Tuning a minibinder against an aphid ALP1-like protein

A glutamate at the rim of a hydrophobic, mostly helical patch was the landmark of this site on the ANTAGONIST OF LIKE HETEROCHROMATIN PROTEIN 1-like protein from Aphidinae. The binder was an 83-residue helical minibinder.

Target sequence: MTSTDFDLLINLIAPKIAKSETIFRKPISVQERLAVTLRFLVTGESFTSLQYLFRMFKQVISNIVPEVCEAIIDVLKDNIQVKI

Starting binder: NKKKKRRKKIIKIFRKLFRSGRKIFLKAKKYKKSKKEVKKEIKKEFKKIIKKHPEFFSFFSESQLANLEYIFFKLFQFQFELQ

This is the structural model for those sequences.
């Protein structure tokens, strides 16, 4: 897979994630948020397992995963507005 | 409360898609299946999940479902290659 395809997806998702303001706003990059989410979706590992692997608190991961999933859906919905 | 229910449903569906795709990719690597065969198998599995969850997938046109399939295929390639 080319890095161009991944960067394109990152750029589409980033505005949806970066505008979120929460009490637990950490300097976790969009790339890292997508990576931990993909790992969870693909493997089904526990958040405790992911906490070790990504060195993130599992509470942070539990917020990131649904956030990224909804961002993907929002990207698709934006493209729905103009269809053939 | 409604937001949490919706999020859980989205995650559950995405996990089904990603776990099914992982199995297909691992099988394809083991048996040296072509890229065309892998896409065909993913499409079949995608159809099953779409039929099982019309409450979620009825929002999307055929072209949007194809885009979703493409995005998931690329994410699988990315995740599989990172391992």

All structures and outcomes here were computed, with effects on binding predicted by scoring modelled complexes rather than measured.

That glutamate, target E70, formed salt bridges with binder R6 and R7. Further along helix 1, binder F14 lay against target L41, C69, I72 and I73, and F18 against L38, L41 and V42. Helix 3 reached target M1, D5, F6 and L9, among others. Each mutant was made from the best design so far, called the template, and compared with it.

Replacing E with D at position 81, in helix 3, scored level with the template, which was retained. The glutamate had only grazed target M1 and the shorter aspartate held no lasting contact, so there was probably little to lose.

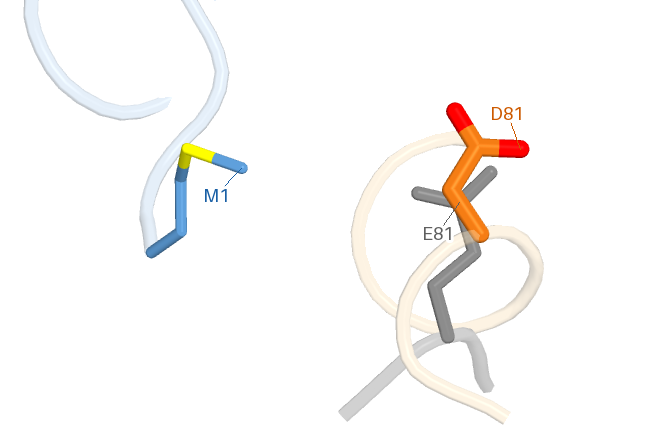
E to D at position 81 near target M1, with the old side chain gray, the new one orange and the target blue. These views use one predicted model apiece and draw its polar contacts as dashes; some don't hold up in repeat predictions, and the text doesn't count them.

R to W at position 7 with F to M at position 18, both in helix 1, scored below the template and was dropped. The mutant could not be placed reliably on the target. Losing R7's bridge to target E70 or F18's ring against target L38, L41 and V42 could each have been responsible.

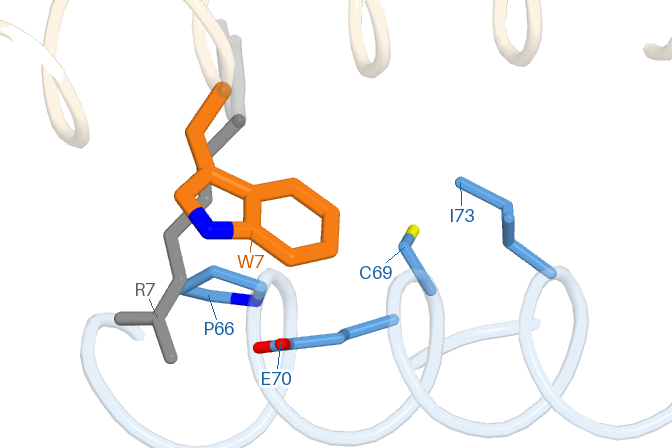
R to W at position 7, with target P66, C69, E70 and I73.

K to E at position 39 with N to S at position 67 scored above the template and took its place. Position 39, in helix 2, stayed clear of the target, while position 67, in helix 3, only brushed target L76 in either form. Binder I10 picked up target C69, but the replaced residues' own contacts did not explain the gain.

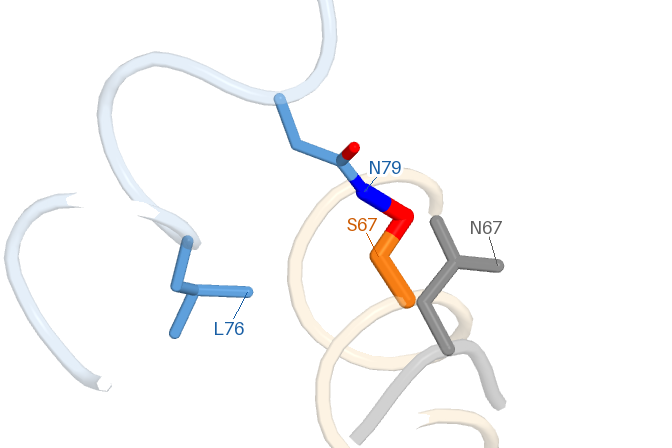
N to S at position 67, with target L76 and N79.

The helix 3 pair L to I at position 75 and F to L at position 78 scored below the template and was discarded. L75 had rested on target L9 and L38, and F78 on target F6, but the mutant yielded no trustworthy binding arrangement. Both new residues were hydrophobic, suggesting that shape mattered at one position or both.

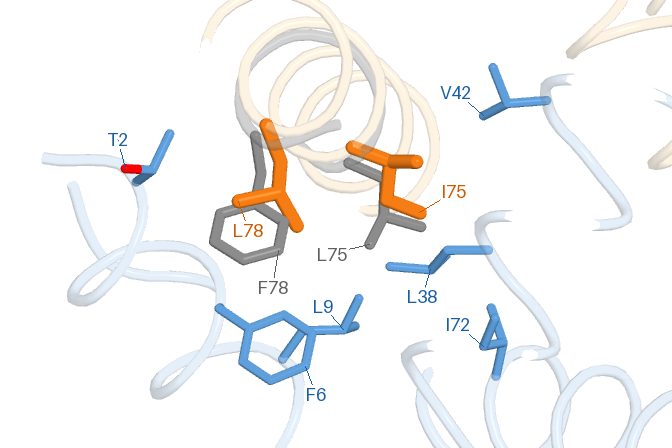
L to I at position 75 and F to L at position 78, with target F6, L9, L38 and neighbors.

R to D at position 22 with Y to N at position 70 scored above the template, and both were carried forward. Position 22 still touched target V42 despite the reversed charge, and position 70 moved from grazing target D5 to grazing V82 and I84. Binder K74 gained target I84 and binder L75 gained target L34, so helix 3 may have settled better, though neither replacement could be credited alone.

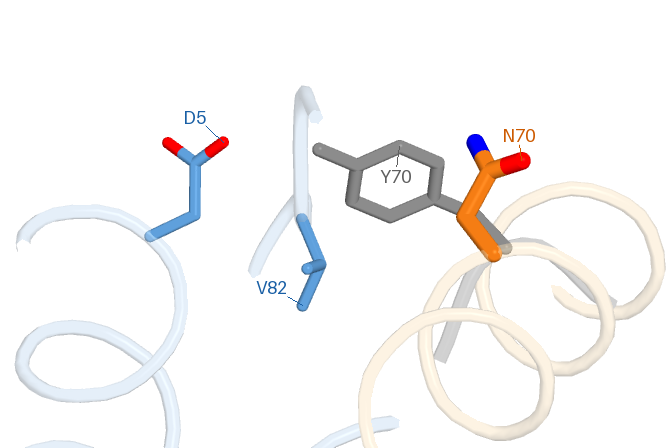
Y to N at position 70, with target D5 and V82.

With L to M at position 68, in helix 3, the mutant scored above the template and succeeded it. Both side chains lay on target L76. Elsewhere, binder I10 shifted from target C69 to I73, binder Q77 reached target M1, and binder Q64 lost a hydrogen bond to target N79. The flexible, unbranched methionine perhaps allowed a small adjustment in fit.

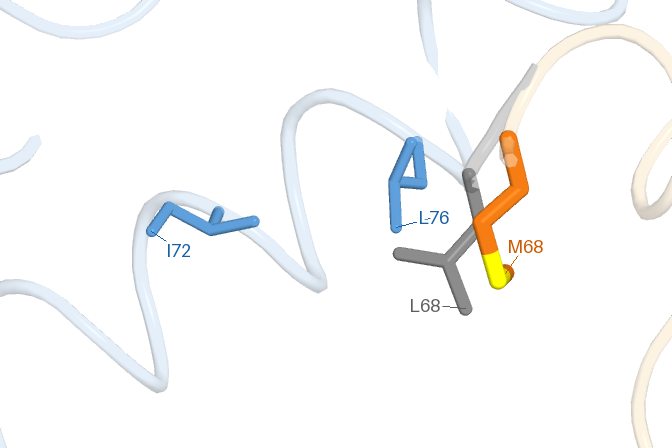
L to M at position 68, with target I72 and L76.

R to Y at position 7 with D to F at position 22 scored far below the template and went no further. Tyrosine still lay against target P66 and E70 but could not form the salt bridge, and phenylalanine touched target V42 just as aspartate had. The missing charge was a plausible cause, as with tryptophan earlier, but neither mutant changed R7 alone.

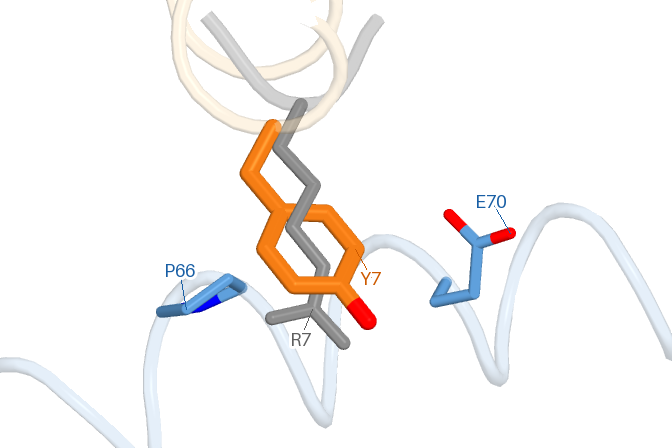
R to Y at position 7, with target P66 and E70.

F to E at position 78 scored far below the template and was rejected. The ring had spanned target F6, L34 and L38, whereas glutamate reached only F6. Putting a carboxylate among these nonpolar residues probably meant stripping it of water with no compensating partner.

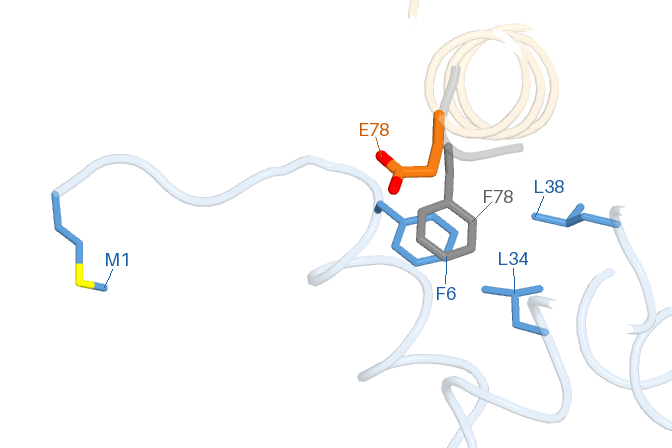
F to E at position 78, with target M1, F6, L34 and L38.

Next came L to F at position 75, which scored far below the template and was not kept. Leucine had nestled against target L9, L34 and I72. Phenylalanine met L38 and V42 instead, and binder F78 and Q79 both lost target L38. The ring apparently did not fit the leucine's spot and crowded its neighbors.

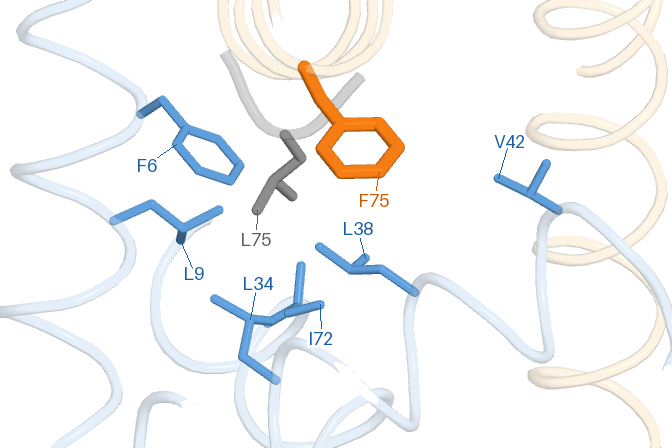
L to F at position 75, with target L9, L34, L38, V42, I72 and F6.

I to E at position 11 with R to A at position 19 scored far below the template, so both were abandoned. Isoleucine had sat on target P66, while glutamate lay against F40 and V65, likely poor company for a charge. Position 19, also in helix 1, was marginal to the interface before and after, but its share of the loss was unknown.

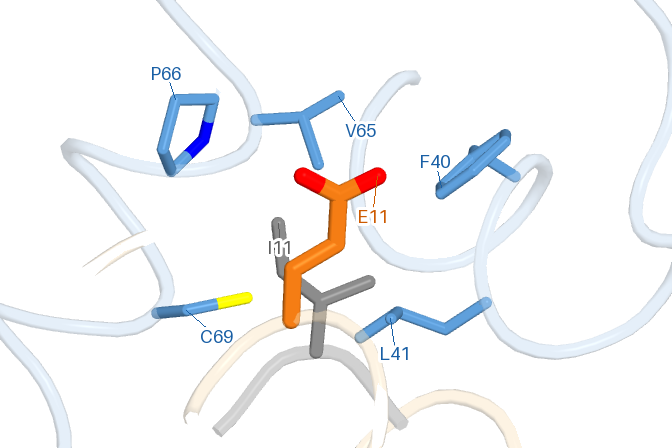
I to E at position 11, with target F40, L41, V65, P66 and C69.

M to L at position 68 with K to I at position 74 scored about even with the template, which stayed. Position 68 remained on target L76. Position 74 gave up its salt bridge to target D5 and its contact with M1, lying along D5, F6 and L9 instead. The new hydrophobic packing may have offset those losses and the return to leucine.

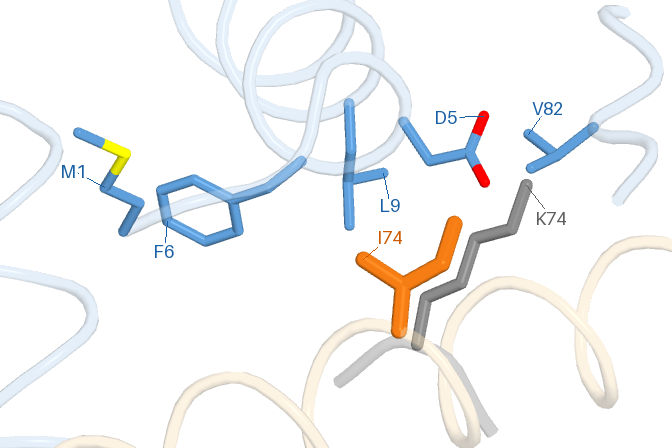
K to I at position 74, with target M1, D5, F6, L9 and V82.

K to E at position 74, on its own, also scored level and was not adopted. The bridge to target D5 became a meeting of like charges, while the glutamate touched target I84 and binder F78 gained target A35. Tolerance of a full charge reversal suggested that this bridge contributed little.

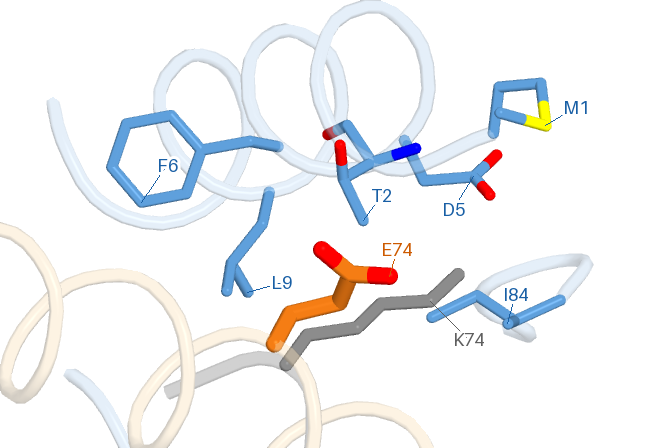
K to E at position 74, with target D5, I84 and neighbors.

I to V at position 11 with Q to Y at position 79 scored above the template and became the new one. Valine kept target P66 and added V65. In helix 3, tyrosine kept the glutamine's contacts with target L38 and V42 and added R39, an arginine being a good general partner for an aromatic ring. Either replacement could have supplied the gain.

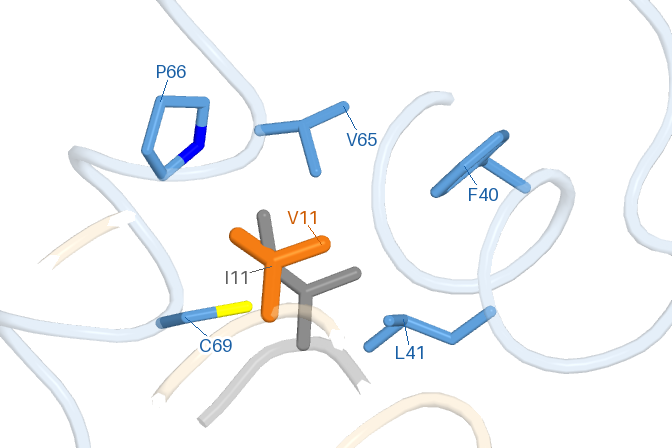
I to V at position 11, with target F40, L41, V65, P66 and C69.

On this template, F to E at position 78 scored far below and was set aside. Once more target L34 and L38 were lost and only F6 remained, and binder L82 also left target A35. The need for a hydrophobic residue here seemed to persist with Y79 next door.

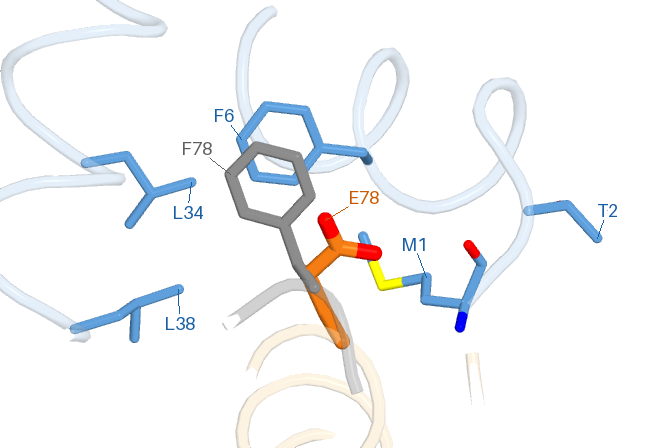
F to E at position 78, with target M1, T2, F6, L34 and L38.

Combining K to I at position 74 with F to E at position 78 scored below the template, which was kept. Glutamate again reached only target F6, while isoleucine traded the D5 salt bridge for packing on target D5, F6 and L9. The drop was milder than with E78 alone, possibly because isoleucine restored some nonpolar cover around F6.

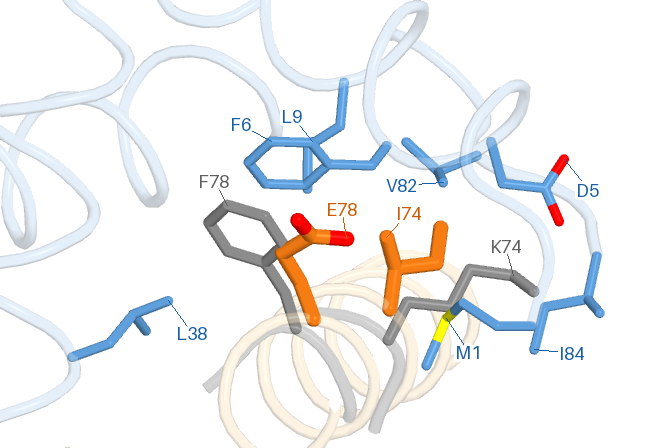
K to I at position 74 and F to E at position 78, with target D5, F6, L9, L38 and neighbors.

Y to F at position 79 scored far below the template, so tyrosine stayed. Both rings touched target L38, R39 and V42, leaving the size of the drop unexplained by their own contacts. Binder R15, F57 and L75 did lose target F40, I73 and L34, respectively. Since glutamine had also been workable, this position may prefer a polar tip.

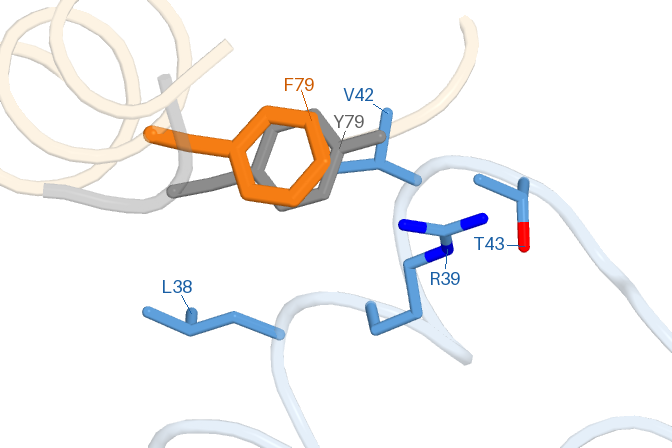
Y to F at position 79, with target L38, R39, V42 and T43.

I to T at position 10 with R to L at position 19 scored far below the template and was dropped. Threonine still met target C69, and leucine skimmed target L41 and V42 as arginine had, so the contacts offered little explanation. A polar group at position 10 may have been unwelcome, but both mutants lacking R19 had fared poorly, and its role remained open.

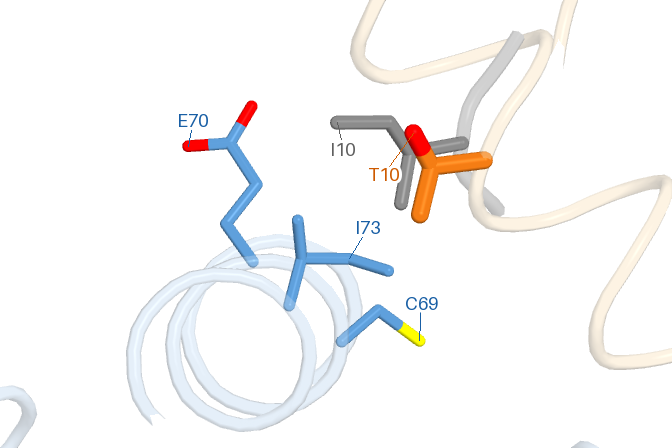
I to T at position 10, with target C69, E70 and I73.

The best design overall carried V11, D22, E39, S67, M68, N70 and Y79. It scored far above the starting binder, and its interface was predicted with confidence.

Final binder: NKKKKRRKKIVKIFRKLFRSGDKIFLKAKKYKKSKKEVEKEIKKEFKKIIKKHPEFFSFFSESQLASMENIFFKLFQFYFELQ

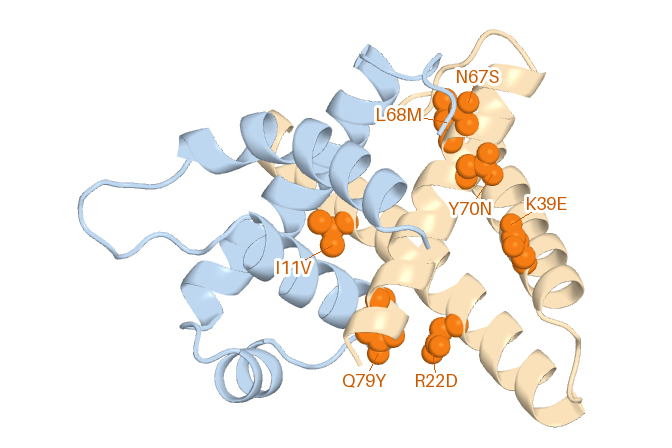
The final complex, with the target pale blue, the binder pale orange and side chains differing from the start as orange spheres.

The predictions favored well-fitted hydrophobic side chains in helix 3: phenylalanine at 78 over target F6, L34 and L38, leucine at 75 against L34 and I72, and methionine at 68 on L76. Position 79 favored tyrosine, hydroxyl included, beside target R39. In helix 1, the favored design kept F14 and F18 on the patch around target L41, nonpolar residues at 10 and 11 near C69 and P66, and arginines at 6 and 7 facing E70, although none of these was tested singly.

The replacements most clearly disfavored in the predictions were glutamate at 78 and phenylalanine at 75 or 79. Paired replacements also cautioned against polar residues at 10 or 11 and against giving up R7 or R19. Positions 74 and 81 appeared tolerant, and the salt bridge to target D5 looked dispensable for predicted binding.